Side chain swaps in a nanobody against Actinopolymorpha YjbR

Target, the YjbR protein from Actinopolymorpha: MTAEAPPSDDRQREELIESARIALKSAGYRSHPRVGMAGKQYGIEIPYPSLPEISVVLRCDRWDGRWVFRQTGCRPVADADDLETLIAWVKELVEPPYGIQP

Starting nanobody (VHH): EVQLVESGGGVVQPGGSLRLSCAASGFTSRYNVMYWYRQAAGIERELIASIGSSGTTNYADSVKGRFTISRDNSENTMYLQMNSLRAEDTGLYYCVKADFVVENGVVEWPSIHWGQGTLVTVSS

In silico complex, binder last:
């Protein structure tokens, strides 16, 4: 019955980032937290395996009242708690081409 | 328009060697990865090796130590040296290239191009 105050935005973001990184690791993808001023996490960096100079950076932002992952200046790729969609997006971007001959 | 043309396939005995080439023409981004895939009859394509424009390589466990991928950026050509060939290496070998565009820190979806394949047969 006792309603606890919701965690701060910084704490919510950190928890969402940590959950996403765990899911990415379980799916076989390396990732690192991106940390801004004052040491607070704001996103996830996902290196491209065969091009070490390229990384995808996804911010964990509020978007229309919900938490999402997105590249800066771009529409969201996934709601932050939709880990299946996030993993699928990462797979299509960073893994080698797949499937039947185009 | 990007075109990829593979060559160097043929018939070889087990334990033999072949060298595959892939000549790329058309647009090439600064950031690109080239790949070799193979496909045995009735099986999905298998990634066997990749090489990035900076020279970073990766290999499938099934070919490590036997196959070597390399590239010559001045000729826009990739190679696959295949040594100690086995019957299970038989298949159609495809060259694949992914060209990436990075603008203002945003990585866009790569352009993907496939070659037509070159046949490698390792007969006992």

The site was formed mainly by two stretches of the target: a loop and strand from Y48 to V56, and a helix end and proline-rich tail from E92 to Q101. The nanobody met them with all three CDRs and part of its framework. Numbering is sequential along each chain and follows no antibody scheme. Every structure and effect on binding here was computed, not measured.

The first design, V106Q, was predicted to be unfavorable for binding. In the parent sequence, meaning the best design so far, this CDR3 valine rested against target C74. Glutamine is longer and polar, so it may have spoiled a small hydrophobic contact, but the variant gave no reliable pose in which to check.

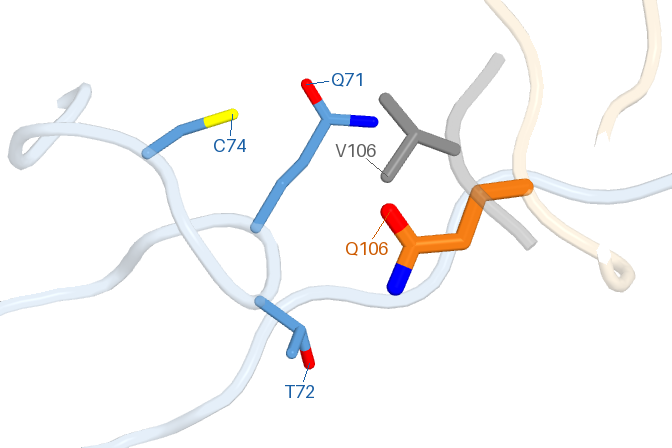
V106Q beside target Q71, T72 and C74, with the old side chain gray, the new one orange and target residues blue. Dashes in these pictures mark polar contacts in a single prediction; the description keeps to bonds found in a majority of the models.

For the G52S variant, the predicted affinity declined. The CDR2 glycine only grazed target S50 and L51, and the serine version could not be placed with confidence. Those faint contacts did not explain the loss in this parent sequence.

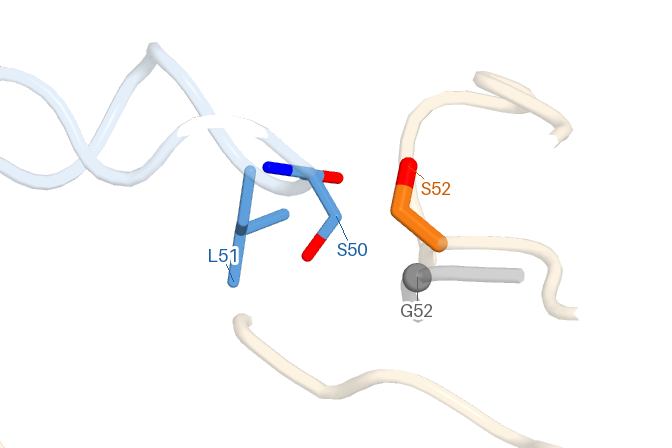
G52S with target S50 and L51.

Modelling suggested that W109G hindered recognition of the target. The CDR3 tryptophan had lain against E92 and L93 of the target helix. The variant's pose was uncertain, but glycine removes the whole indole ring and adds flexibility, either of which could have been costly.

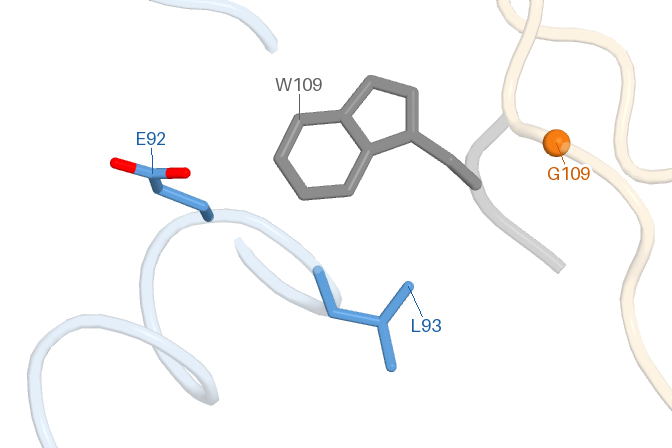
W109G laid onto the parent pose, with target E92 and L93.

In silico, V107E lowered affinity sharply. This CDR3 valine had nestled against target I54 and V56 while its backbone hydrogen bonded to target Q71. No dependable pose emerged for glutamate, probably because a carboxylate among nonpolar side chains gives up its water and gets little back.

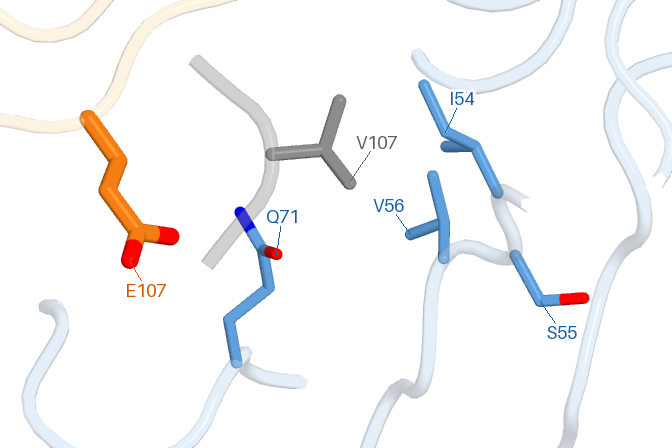
V107E overlaid on the parent pose, with target I54, S55, V56 and Q71.

The sequence containing V33Q was predicted to bind far more loosely. V33, in CDR1, had sat against S50 and L51 of the target loop. The variant had no trustworthy pose, but a long polar amide seemed a poor substitute for a compact hydrophobe next to a leucine.

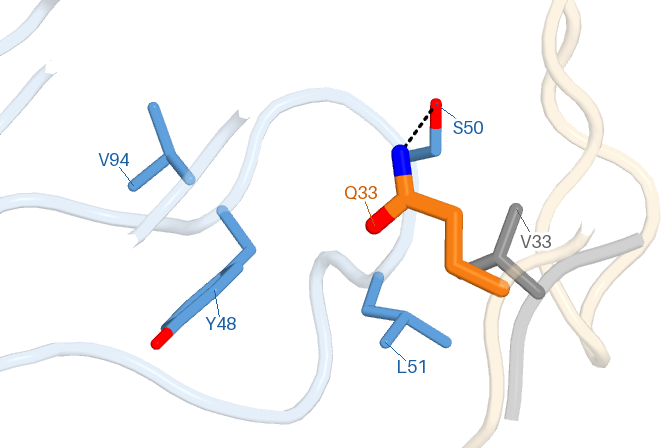
V33Q with target Y48, S50, L51 and V94.

Between the parent sequence and the I112V variant, neither was the better predicted binder. Both side chains at this CDR3 position touched target P97, so the extra carbon of isoleucine appeared dispensable. The swap was not kept.

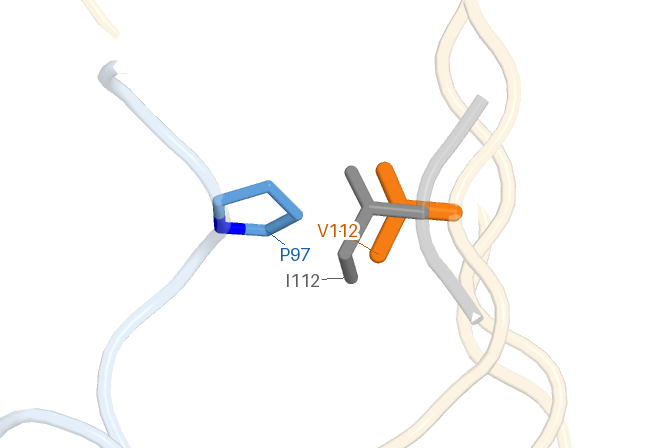
I112V next to target P97.

N58Y was computed to be roughly neutral for binding. The CDR2 asparagine had hydrogen bonded to target S50, whereas tyrosine found no lasting contact. The bond from the nanobody's own S50 to target S50 also disappeared. These bonds apparently added little, as is common where water can take their place. The parent sequence stayed unchanged.

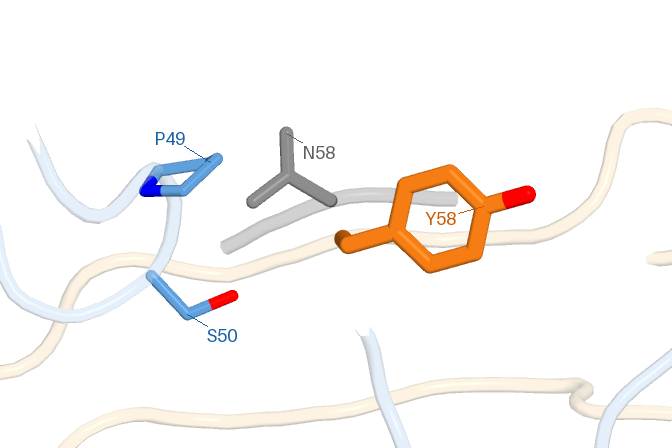
N58Y with target P49 and S50.

The calculations suggested that P110L impaired recognition. This CDR3 proline had only brushed target L93, and the leucine variant settled into no convincing pose. Leucine may have given up proline's restraint on the loop without adding a useful interaction in return.

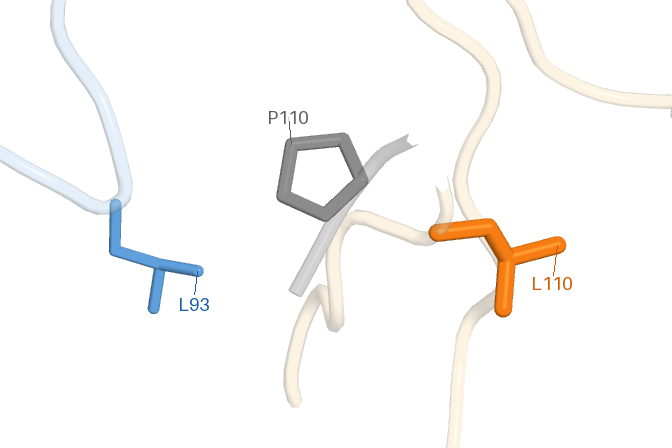
P110L laid onto the parent pose, beside target L93.

Y35M was expected to lower affinity by a wide margin. The CDR1 tyrosine had hydrogen bonded to target Y48 and pressed against target P96 and P97. Aromatic rings pair well with proline rings, and flexible methionine probably could not supply that flat surface, though its pose was too uncertain to tell.

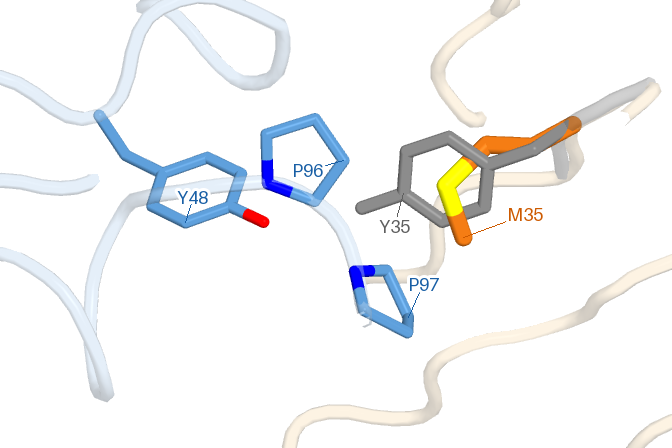
Y35M overlaid on the parent pose, with target Y48, P96 and P97.

The sequence carrying V107Y bound more loosely in the prediction. It gave no reliable pose to compare with valine's fit against target I54 and V56. The loss was smaller than with glutamate, suggesting that this spot disliked extra bulk and disliked a negative charge even more.

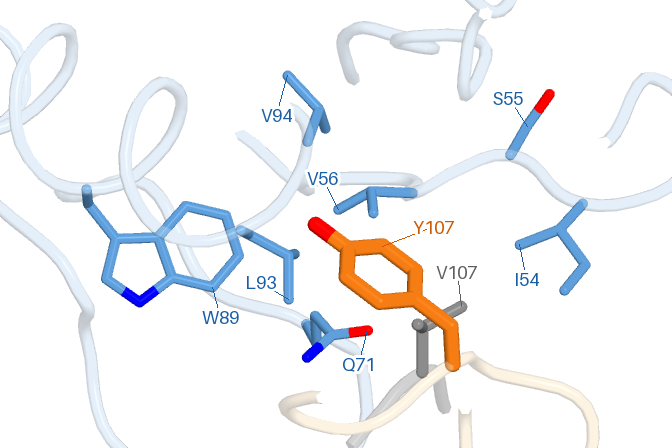
V107Y laid onto the parent pose, with target residues including I54, V56, W89 and L93.

Of the parent sequence and the V33F variant, the better predicted binder was the parent. Phenylalanine kept the position nonpolar and cost less than glutamine had, yet it also left the pose unresolved. Its ring was perhaps too large for the space beside target S50 and L51.

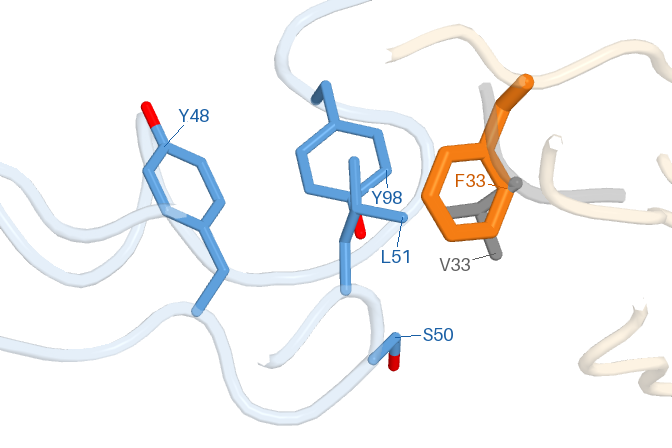
V33F with target Y48, S50, L51 and Y98.

F100L was predicted to be favorable for binding. The CDR3 phenylalanine had contacted target Y48, L51 and I54, and leucine kept Y48 and L51. Nearby, nanobody V107 traded target I54 for L93, and nanobody Y35 lost its hydrogen bond to target Y48. The contacts alone did not explain the gain, though a smaller hydrophobe may have let CDR3 settle more comfortably. This design became the parent sequence.

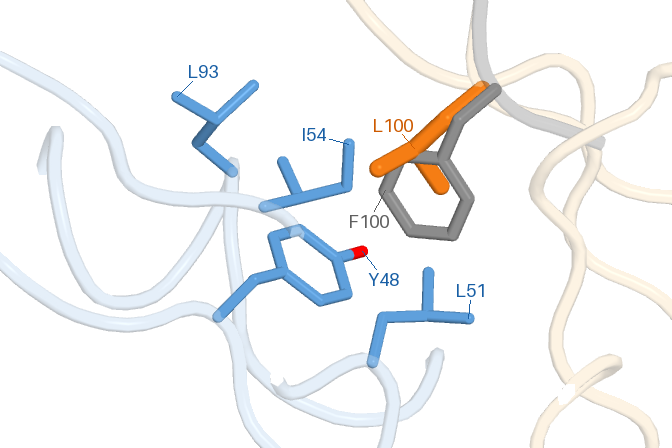
F100L with target Y48, L51, I54 and L93.

For the V33P variant, the computed affinity fell steeply. No credible pose remained to show what became of the contact with the target loop. Proline is close to valine in size, but it restricts the backbone and lacks an amide hydrogen, so it may have distorted CDR1.

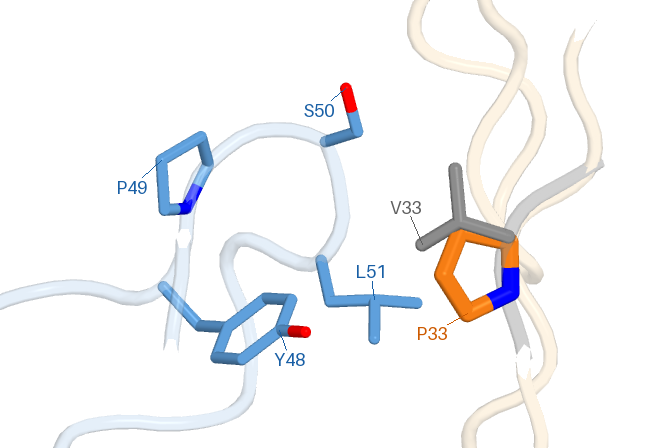
V33P overlaid on the parent pose, with target Y48, P49, S50 and L51.

Modelling indicated that S53G weakened recognition. The CDR2 serine had lightly touched target L51 and E53, and glycine retained only the touch on L51. Nanobody V33 and I112 picked up target Y48 and P96 respectively, so the contacts gave no clear reason for the loss. A floppier CDR2 was one possibility.

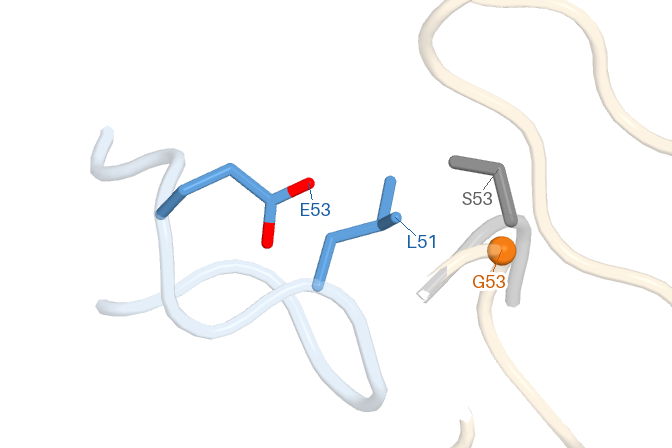
S53G with target L51 and E53.

In silico, E108L raised affinity for the target. Neither CDR3 residue made much contact: glutamate skimmed target L93, and leucine skimmed target Q71. Around it, however, nanobody G105 gained a backbone-to-backbone hydrogen bond with target S55, and nanobody V106 moved from target C74 to V57. Nanobody V33 also gained target Y48, while nanobody Y31 and V107 lost target E53 and L93 respectively. The benefit was plausibly indirect, with leucine helping CDR3 line up along the target strand. The swap was carried forward with F100L.

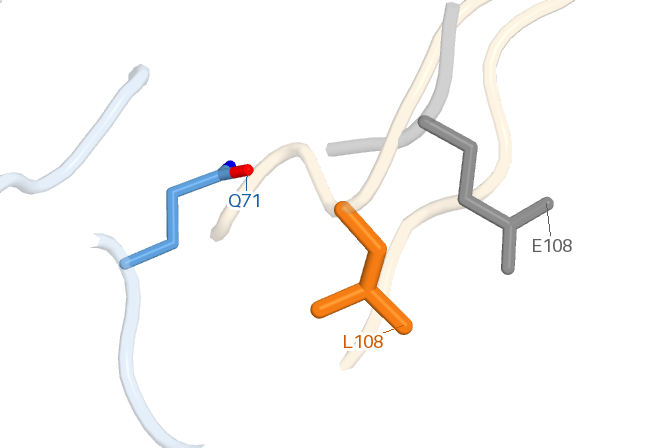
E108L beside target Q71.

The sequence containing G52S, now on the F100L+E108L parent, was predicted to bind more tightly. Where glycine had hardly reached target S50 and L51, serine packed against both and hydrogen bonded to the backbone of target S50. Nanobody Y31 regained target E53, nanobody Y35 gained packing on target P97, and framework Y37 exchanged its contact with target P96 for a hydrogen bond to the P97 backbone. Nanobody V33 lost target Y48 and L51. The same swap had hurt the starting sequence, so the CDR3 changes had presumably altered the fit enough to make the hydroxyl useful. It joined the parent sequence.

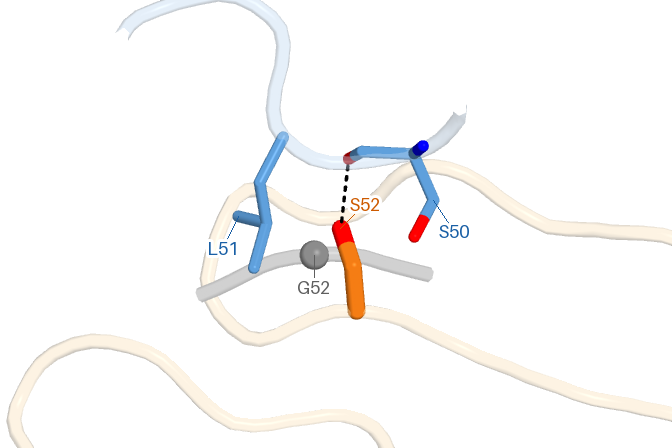
G52S alongside target S50 and L51.

Of the parent sequence and the Y35N variant, the parent was by far the better predicted binder. Asparagine still touched target P97 and hydrogen bonded to its backbone, but it lost target P96 and the pose shifted. Nanobody V33 moved onto target Y98 and I100, and the hydrogen bonds from nanobody Y37 and S52 to the target backbone vanished. Together with the methionine result, this suggested that the aromatic ring held the interface in register.

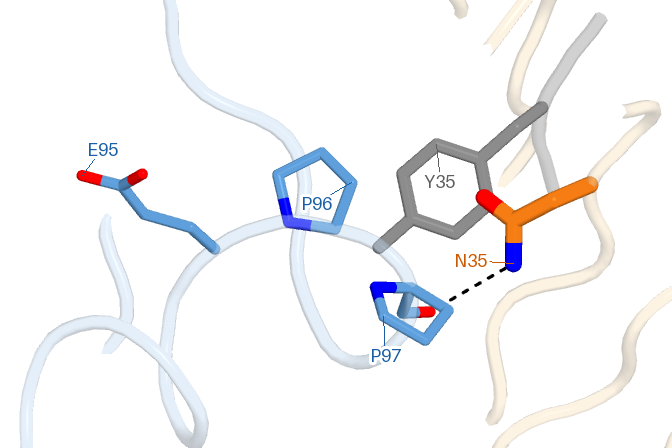
Y35N with target E95, P96 and P97.

V106F was computed to be unfavorable for binding. Valine had leaned on target V57, and phenylalanine kept that contact while also reaching target R34, so no lost contact accounted for the result. Since glutamine had also fared worse here, the position may have preferred a small, beta-branched residue suited to an extended backbone.

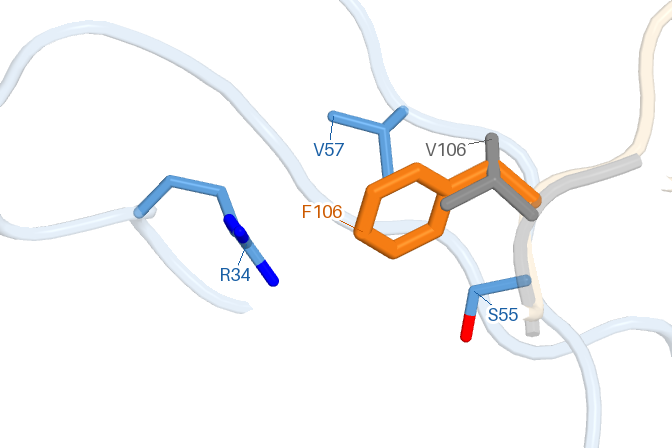
V106F with target R34, S55 and V57.

For the P110K variant, the predicted affinity improved. Proline in this parent packed against target L93. Lysine preserved that packing and added hydrogen bonds to the backbone of target E92, L93 and E95, while nanobody Y37 and V107 gained packing on target P97 and L93 respectively. The C-terminal end of a helix exposes carbonyl oxygens, and the ammonium group probably capped them. Leucine could not have done that, although it was tried on a different parent. The swap was kept.

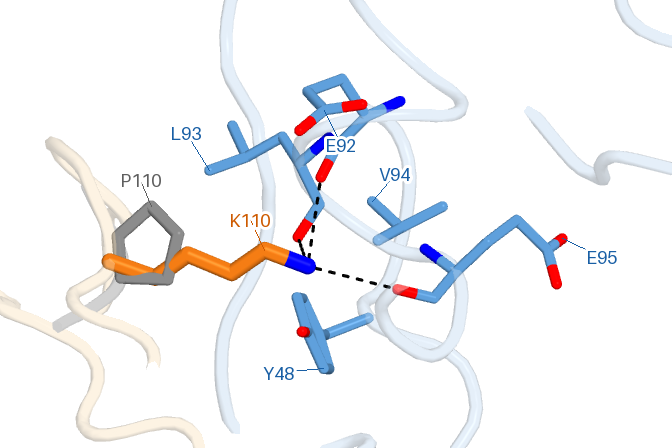
P110K with target Y48, E92, L93, V94 and E95.

The best design overall was G52S+F100L+E108L+P110K, which had a confidently modelled interface and was predicted to bind far better than the start.

Final sequence: EVQLVESGGGVVQPGGSLRLSCAASGFTSRYNVMYWYRQAAGIERELIASISSSGTTNYADSVKGRFTISRDNSENTMYLQMNSLRAEDTGLYYCVKADLVVENGVVLWKSIHWGQGTLVTVSS

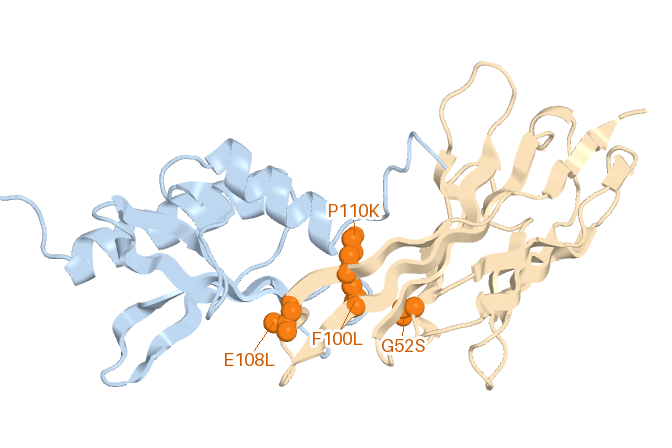
The whole final complex, with the target pale blue, the nanobody pale orange and the side chains that differ from the start as orange spheres.

Taken together, the predictions favored a binder that combined snug hydrophobic packing with hydrogen bonds to the target's backbone. At the target's P96 and P97, that meant tyrosine at nanobody position 35, supported by nanobody Y37, L47 and either isoleucine or valine at 112. At the target helix, it meant tryptophan at nanobody 109, at least in the starting sequence, and lysine at 110. Along the target strand, it meant valines at nanobody 106 and 107, with leucine preferred to glutamate at 108. At the target loop, it meant leucine at nanobody 100 and valine at 33, plus serine at 52 once F100L+E108L were in place.

The largest predicted losses came from removing the ring at nanobody 35, putting glutamate at 107, or putting glutamine or proline at 33. The predictions also disfavored aromatic residues at 33, 106 and 107, glutamine at 106, leucine at 110, and glycine at 53 or 109.